Mutating an antibody Fv against PurS

The target is the bacterial phosphoribosylformylglycinamidine synthase subunit PurS.

Target sequence: MARVAVDVMLKPEILDPQGQAILGAIKRLGHTGVRSVRQGKHFELDVDGTLDDATLAMIEELAATLLSNPVIEDFVVRRSE

Starting Fv, numbered sequentially along each chain: VH: QVQLVQSGAEVKKPGSSVKVSCKASGGSFSSPTFSWVRQAPGQGLEWMGWILSGIGLTNYAQKFQGRVIITADESSNTAYMELNSLKSEDTAVYYCAKRKFKKKKDIIKNVTFNLDIWGQGTMVTVSS VL: DIVLTQTPLSLPVSLGDQASISCRSSQSLVGGKGNSLLHWYLQKPGQSPKLLIYKVSNRASGVPDRFSGSGSGTDFTLKISRVEAEDLGVYFCSQLSESKQITFGAGTKLELK

The predicted pose of the binder on its target:
Amino acid sequence: MARVAVDVMLKPEILDPQGQAILGAIKRLGHTGVRSVRQGKHFELDVDGTLDDATLAMIEELAATLLSNPVIEDFVVRRSE
Amino acid sequence: QVQLVQSGAEVKKPGSSVKVSCKASGGSFSSPTFSWVRQAPGQGLEWMGWILSGIGLTNYAQKFQGRVIITADESSNTAYMELNSLKSEDTAVYYCAKRKFKKKKDIIKNVTFNLDIWGQGTMVTVSS
Amino acid sequence: DIVLTQTPLSLPVSLGDQASISCRSSQSLVGGKGNSLLHWYLQKPGQSPKLLIYKVSNRASGVPDRFSGSGSGTDFTLKISRVEAEDLGVYFCSQLSESKQITFGAGTKLELK
Repeated sequence: MARVAVDVMLKPEILDPQGQAILGAIKRLGHTGVRSVRQGKHFELDVDGTLDDATLAMIEELAATLLSNPVIEDFVVRRSE
Repeated sequence: QVQLVQSGAEVKKPGSSVKVSCKASGGSFSSPTFSWVRQAPGQGLEWMGWILSGIGLTNYAQKFQGRVIITADESSNTAYMELNSLKSEDTAVYYCAKRKFKKKKDIIKNVTFNLDIWGQGTMVTVSS
Repeated sequence: DIVLTQTPLSLPVSLGDQASISCRSSQSLVGGKGNSLLHWYLQKPGQSPKLLIYKVSNRASGVPDRFSGSGSGTDFTLKISRVEAEDLGVYFCSQLSESKQITFGAGTKLELK
């Protein structure tokens, strides 16, 4: 059994409304040292067997199709055993 | 090198259905997603949908929603496209296509859904 | 749906000419500065389409450097610096939308004068 992590972030050029709202809240609380906030998604997948090329290709495609929107988001797939 | 081999040409009557197969074989590994694209004689390319084999997740073009069924058999590495209620306008070459699996070491991955690998095409003729 | 409009529909050339093919989208595509999910394919007579350029400007494996792509927003261009006989055929642009719908341009036929 292996564990795979998938992190999903909006592409840098895409406005993050939730990050902007959080930044606004931080400023209203009196903190001016934070210049930006961006929010992402983190997924952990427990995978039976070994992480061969076929399994990694399936996970990559799953990340691109179900876990993210490839038009507006980037993802990173990492092994974590 | 991965090759996509499609089933042979078919002649169909209006109102019937056709099921075209696409088998991936050989070479280095490819992405598990199969896409279907058609081309009417003398016309451009028209995307029909894709399937993520193994899971059965599908995405259909709006034009074909309700008429197309895309399936896959992971054990045989084969995808199928079934088009129902055929009309003469469905006369076309039907292609399957896949994205090549790229060896990556990136901390950020993008899947662009470009189609690197194409089948030979299957001519489907719909005539009375 | 995003409509891709290619111009010209037919482009007569002599061998050795520079060729330029336009693909204009009905909506601004996400991913400025060469990150839009816009791709170019070549279909030679009697053959299946073949990927030339992915994500605006990246050449597919085995594609000569005389092919280049550029653009952002609504306007995208494929250029061929010196047309060779094997470049003749129909060029298609394609895009993936935020609604995960793929569309193709109508094609540009590159042909000898």

All structures and binding outcomes here are computed, not measured.

The first mutant has serine in place of heavy-chain Thr33 and leucine in place of heavy-chain Ile107. Predicted binding is essentially unchanged, and the starting design stays. Serine preserves threonine's hydrogen bond to target Glu61, while leucine rests against target Val76, which isoleucine only grazed.

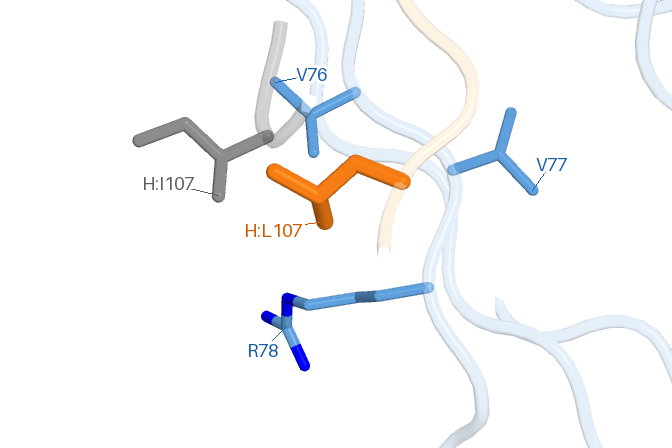
Leucine in place of heavy-chain Ile107 near target Val76, Val77 and Arg78, with the old binder overlaid on the new pose (old side chain gray, new orange, target blue). Dashes in these pictures mark polar contacts in a single prediction; a bond that most other predictions lack is treated as absent in the text.

With arginine in place of heavy-chain Phe101 and glycine in place of heavy-chain Ile107, the modelled interaction gets stronger. Arginine retains phenylalanine's contact with target Ala57 and adds salt bridges to target Asp53 and Glu60, a plausible benefit on this acidic helix. Glycine, like isoleucine, makes little contact. Both mutations enter the running best.

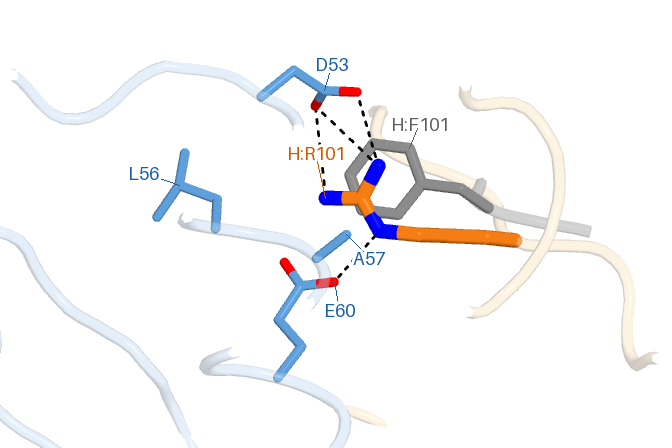
Arginine in place of heavy-chain Phe101, with target Asp53, Leu56, Ala57 and Glu60.

Asparagine in place of heavy-chain Thr33, glutamate in place of heavy-chain Leu52 and threonine in place of heavy-chain Ile108 are together predicted to impair binding. Asparagine loses the hydrogen bond to target Glu61, and glutamate brings a negative charge beside that same carboxylate, probably repelling it. Threonine gives up isoleucine's contacts with target Asp74 and Val76. The running best stands.

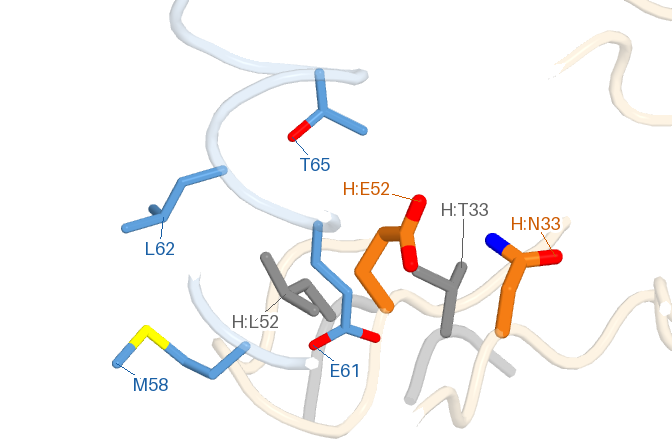
Glutamate in place of heavy-chain Leu52 and asparagine in place of heavy-chain Thr33, with target Met58, Glu61, Leu62 and Thr65.

Next come lysine in place of heavy-chain Thr33, leucine in place of heavy-chain Arg101 and asparagine in place of light-chain Lys100. Predicted binding is weaker, so none is kept. The new lysine pairs with target Glu61, but leucine cannot replace arginine's salt bridges. The shorter asparagine loses hydrogen bonds to the backbone of target Thr65 and Ser68. These losses seem to outweigh the new ion pair.

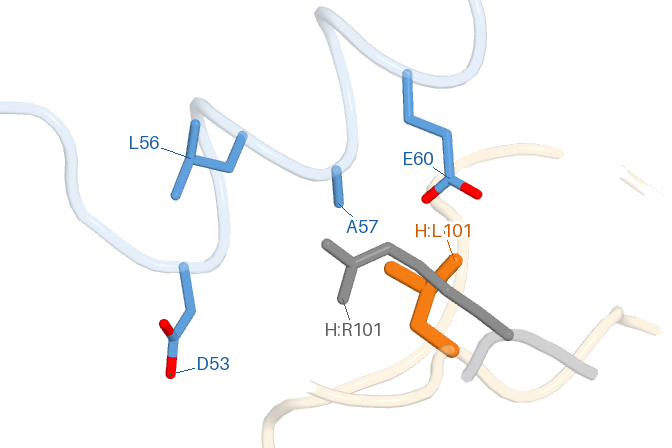
Leucine in place of heavy-chain Arg101, with target Asp53, Leu56, Ala57 and Glu60.

A mutant with phenylalanine in place of heavy-chain Leu52 and leucine in place of light-chain Glu98 is more likely to bind, by the model, and becomes the running best. The ring reaches target Met58 as well as Glu61 and Leu62. The light-chain leucine keeps glutamate's backbone hydrogen bond to target Asn69 and its contacts with Val71 and Ile72, greasy neighbours that probably prefer an uncharged partner.

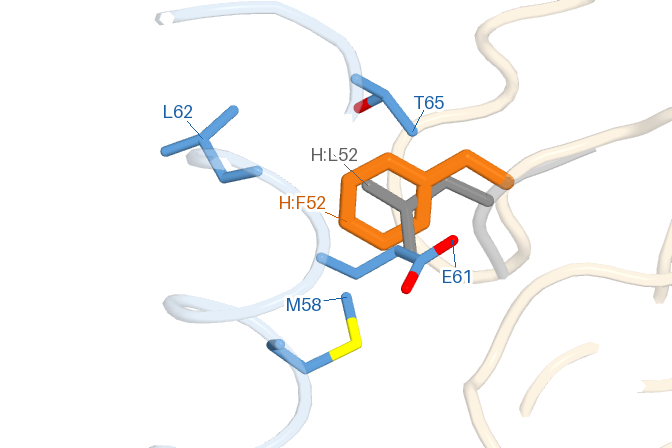
Phenylalanine in place of heavy-chain Leu52, with target Met58, Glu61, Leu62 and Thr65.

Phenylalanine in place of both heavy-chain Asp106 and Lys109, with serine in place of heavy-chain Asn110, is predicted to strengthen binding. Where aspartate hardly reached the target, Phe106 lies against its Leu51, Val77, Arg78 and Arg79. Phe109 keeps the backbone hydrogen bond to target Phe75 and adds side-chain contact with that residue, Glu60 and Val77. Position 110 switches its hydrogen bond from target Lys11 to Asp74, and heavy-chain Gly107 now pairs with the backbone of target Val77. The loop appears to settle along the target's strand, and all three mutations are carried forward.

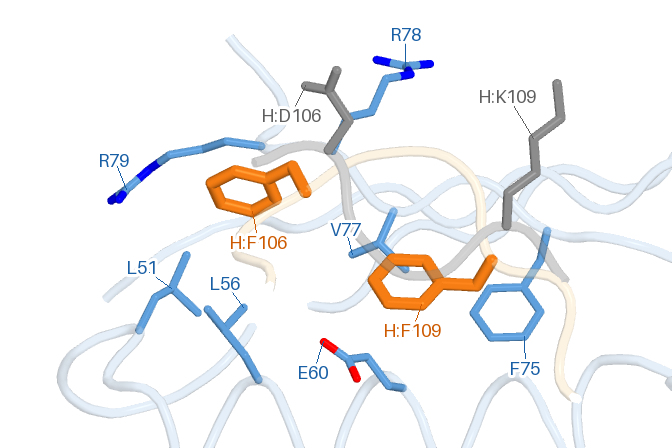
Phenylalanine in place of heavy-chain Lys109 and Asp106, with target Leu51, Leu56, Glu60, Phe75, Val77, Arg78 and Arg79.

With glutamine in place of heavy-chain Gly107, isoleucine in place of heavy-chain Phe109 and alanine in place of heavy-chain Ser110, the modelled interaction gets weaker. The backbone pairing with target Val77 disappears, isoleucine holds only the backbone bond to target Phe75, and alanine has no hydroxyl for target Asp74. Any of these could matter, and the running best is unchanged.

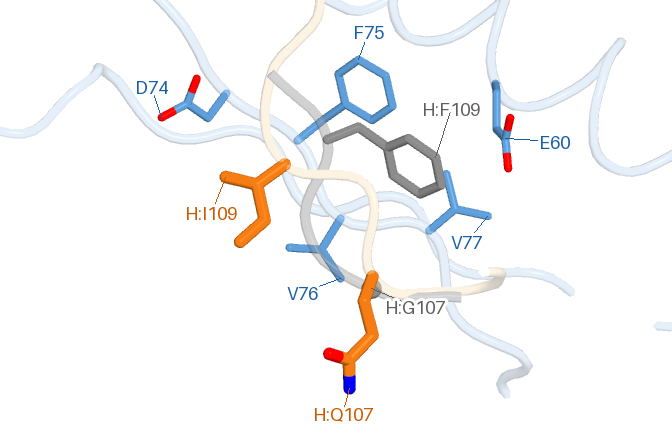
Isoleucine in place of heavy-chain Phe109 and glutamine in place of heavy-chain Gly107, with target Glu60 and Asp74 through Val77.

Tyrosine in place of heavy-chain Phe52 and serine in place of light-chain Leu96 make a mutant that is far less likely to bind, by the model, and it is dropped. Previously, Phe52 met target Met58, Glu61 and Leu62, and Leu96 met target Val71. Both mutations add polarity at largely nonpolar contacts, but the mutant has no reliable predicted pose, so contacts cannot establish the cause.

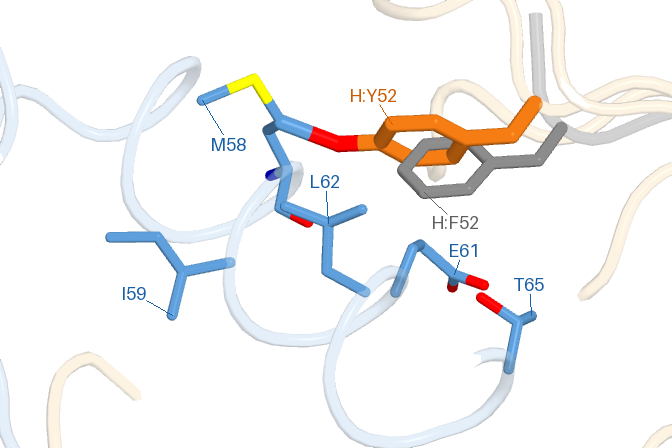
Tyrosine in place of heavy-chain Phe52, with target Met58, Ile59, Glu61, Leu62 and Thr65.

Glycine in place of both heavy-chain Phe106 and Phe109, with phenylalanine in place of heavy-chain Ile108, is predicted to weaken binding. The new ring spreads beyond target Val76 to Asp7, Val8, Met9, Asp74 and Phe75. However, the glycines forfeit the old rings' packing, and the backbone pairing with target Val77 goes too. The gain apparently cannot cover these losses, and the running best stays.

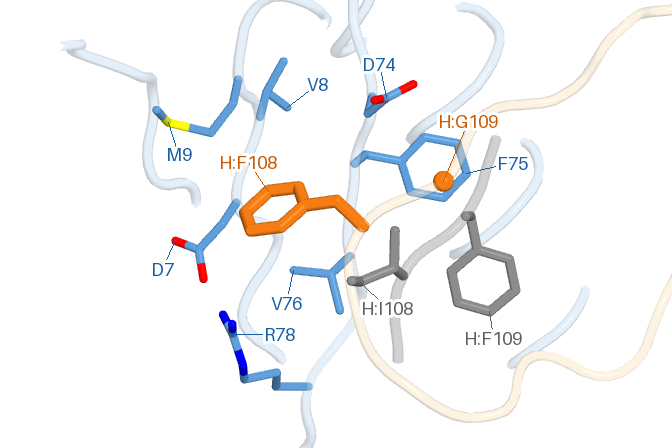
Phenylalanine in place of heavy-chain Ile108 and glycine in place of heavy-chain Phe109, with target Asp7, Val8, Met9, Asp74, Phe75, Val76 and Arg78.

Proline in place of heavy-chain Val111 is predicted to improve binding and joins the running best. It touches target Ala64 and Phe75 just as valine did, so the contacts do not explain the gain. Proline restricts backbone motion and may hold the loop in a suitable shape.

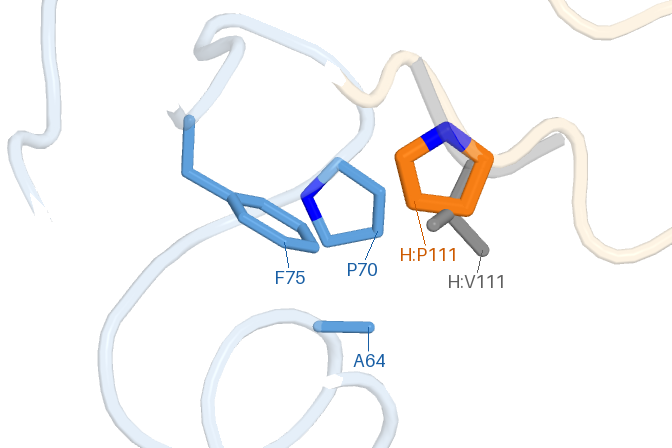
Proline in place of heavy-chain Val111, with target Ala64, Pro70 and Phe75.

Predicted binding is stronger with serine in place of heavy-chain Phe29 and tyrosine in place of both heavy-chain Ser31 and Ile108. Position 29 has no lasting target contact either way. Tyr31 trades serine's hydrogen bond to target Glu61 for one to Glu60 and leans against both. Tyr108 bonds to target Asp74 and covers Val76, which isoleucine by now only brushed. Offering both a ring and a hydroxyl probably suits these sites. This mutant becomes the running best.

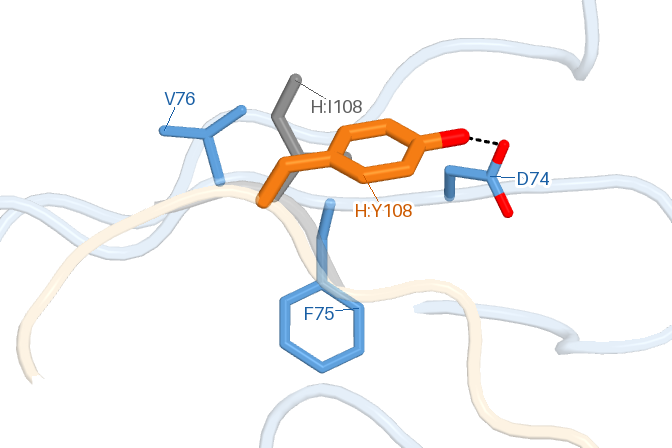
Tyrosine in place of heavy-chain Ile108, with target Asp74, Phe75 and Val76.

Asparagine in place of heavy-chain Pro32, with tyrosine in place of both heavy-chain Arg99 and Gly107, is predicted to impair binding greatly. Asparagine loses most of proline's contact with target Glu61, and Tyr99 offers that residue a neutral hydrogen bond instead of a salt bridge. Heavy-chain Ser28 and Tyr31 lose their bonds to target Asp53 and Glu60. Tyr107 preserves the backbone pairing with target Val77, so the trouble may lie mainly along the helix. The mutant is discarded.

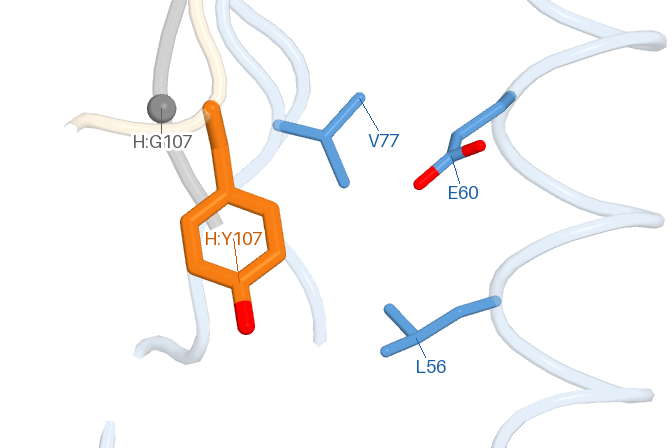
Tyrosine in place of heavy-chain Gly107, with target Leu56, Glu60 and Val77.

With glycine in place of heavy-chain Phe109 and glutamate in place of light-chain Leu98, the modelled interaction gets much weaker, and neither is kept. Glycine retains the backbone bond to target Phe75 but loses the ring's packing. Glutamate bonds to target Asn69 but lets go of Ile72, and light-chain Leu96 leaves target Val71. Reduced nonpolar contact at both sites is a likely cause.

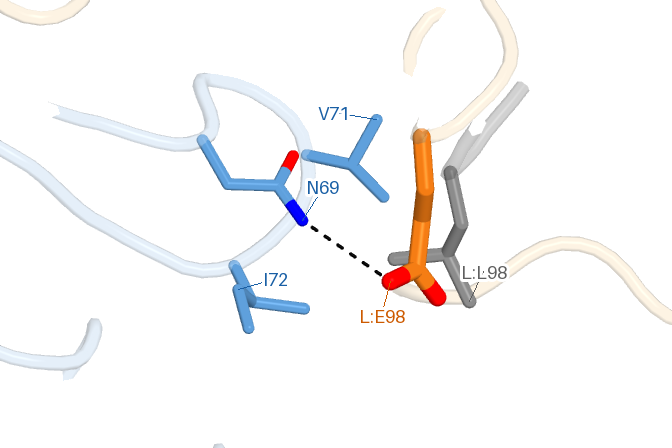
Glutamate in place of light-chain Leu98, with target Asn69, Val71 and Ile72.

Aspartate in place of heavy-chain Tyr31 and methionine in place of heavy-chain Phe109 leave predicted binding far weaker. Methionine reaches the same target residues as phenylalanine. Aspartate loses the hydrogen bond to target Glu60 and sits close to Glu61, making repulsion the clearer suspect, although neither mutation is tested alone. The running best holds.

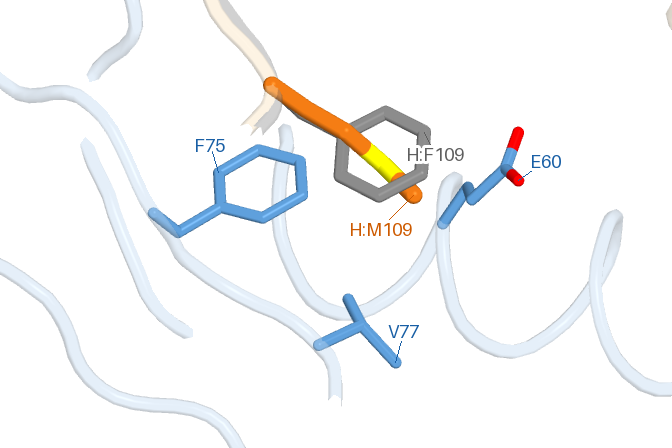
Methionine in place of heavy-chain Phe109, with target Glu60, Phe75 and Val77.

Another mutant carries glutamine in place of heavy-chain Phe106 and tyrosine in place of both heavy-chain Pro111 and light-chain Asn35. It is predicted to weaken binding sharply and is set aside. Glutamine abandons the ring's broad contact around target Val77, and Tyr35 scarcely reaches target Glu13, which asparagine touched. Tyr111 adds a hydrogen bond to target Glu61, but heavy-chain Arg99 loses its salt bridge there, probably a poor exchange.

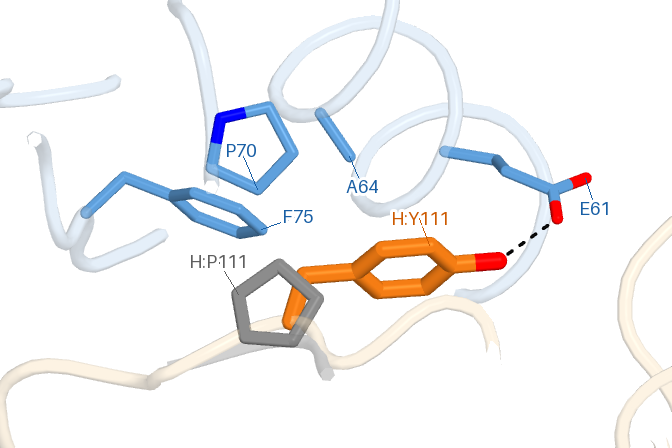
Tyrosine in place of heavy-chain Pro111, with target Glu61, Ala64, Pro70 and Phe75.

Serine in place of heavy-chain Arg99 makes the Fv less likely to bind, by the model, and is not kept. The salt bridge to target Glu61 vanishes with no replacement, and heavy-chain Tyr108 slips off target Val76. As a lone mutation, this supports the value of arginine here.

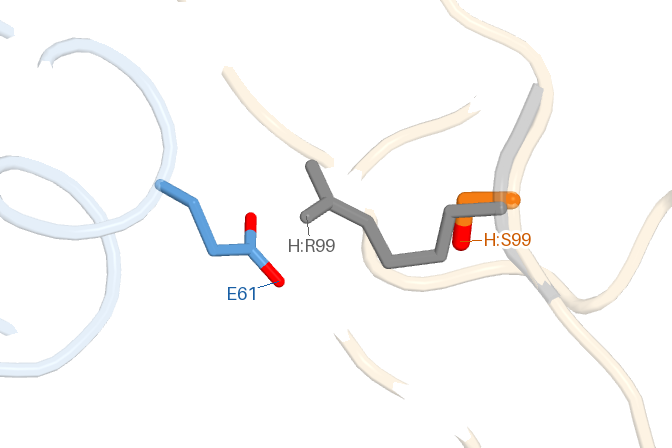
Serine in place of heavy-chain Arg99, with target Glu61.

The best design overall is the mutant that introduced heavy-chain Ser29, Tyr31 and Tyr108. It also inherits heavy-chain Phe52, Arg101, Phe106, Gly107, Phe109, Ser110 and Pro111, and light-chain Leu98. Its predicted binding is far stronger than the starting design's, and its interface is confidently modelled.

Final sequence: VH: QVQLVQSGAEVKKPGSSVKVSCKASGGSSSYPTFSWVRQAPGQGLEWMGWIFSGIGLTNYAQKFQGRVIITADESSNTAYMELNSLKSEDTAVYYCAKRKRKKKKFGYFSPTFNLDIWGQGTMVTVSS VL: DIVLTQTPLSLPVSLGDQASISCRSSQSLVGGKGNSLLHWYLQKPGQSPKLLIYKVSNRASGVPDRFSGSGSGTDFTLKISRVEAEDLGVYFCSQLSLSKQITFGAGTKLELK

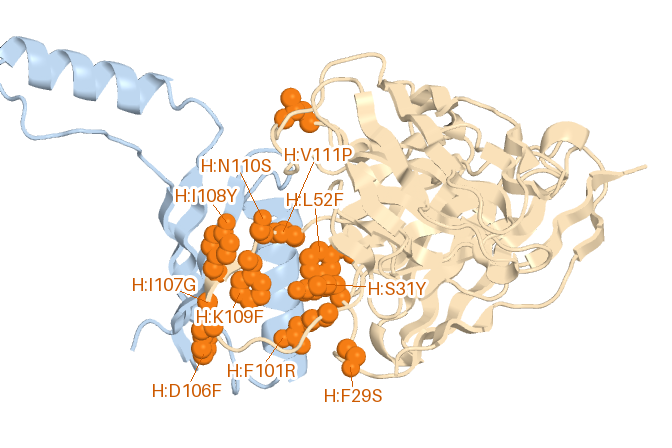
The whole final complex, with the target pale blue, the binder pale orange and side chains that differ from the start as orange spheres.

Along the target's acidic helix, the predictions favor positive charges and hydrogen-bond donors facing Asp53, Glu60 and Glu61, supplied by heavy-chain Arg99, Arg101, Tyr31 and Thr33. Beside them, heavy-chain Phe52 gives target Met58 and Leu62 a nonpolar partner.

Along the target's strand from Asp74 to Arg79, they favor backbone pairing through heavy-chain 107 and 109, rings at 106, 108 and 109, hydroxyls facing target Asp74, and proline at heavy-chain 111. On the target's Asn69 to Ile72 loop, they favor light-chain leucines at 96 and 98, with light-chain Lys100 reaching the backbone of target Thr65 nearby.

The predictions argue against acidic side chains near target Glu61, removing either heavy-chain arginine, and small or polar replacements at the nonpolar contacts. Only the preferences for heavy-chain Pro111 and Arg99 rest on single mutations, and the others are inferred from combinations.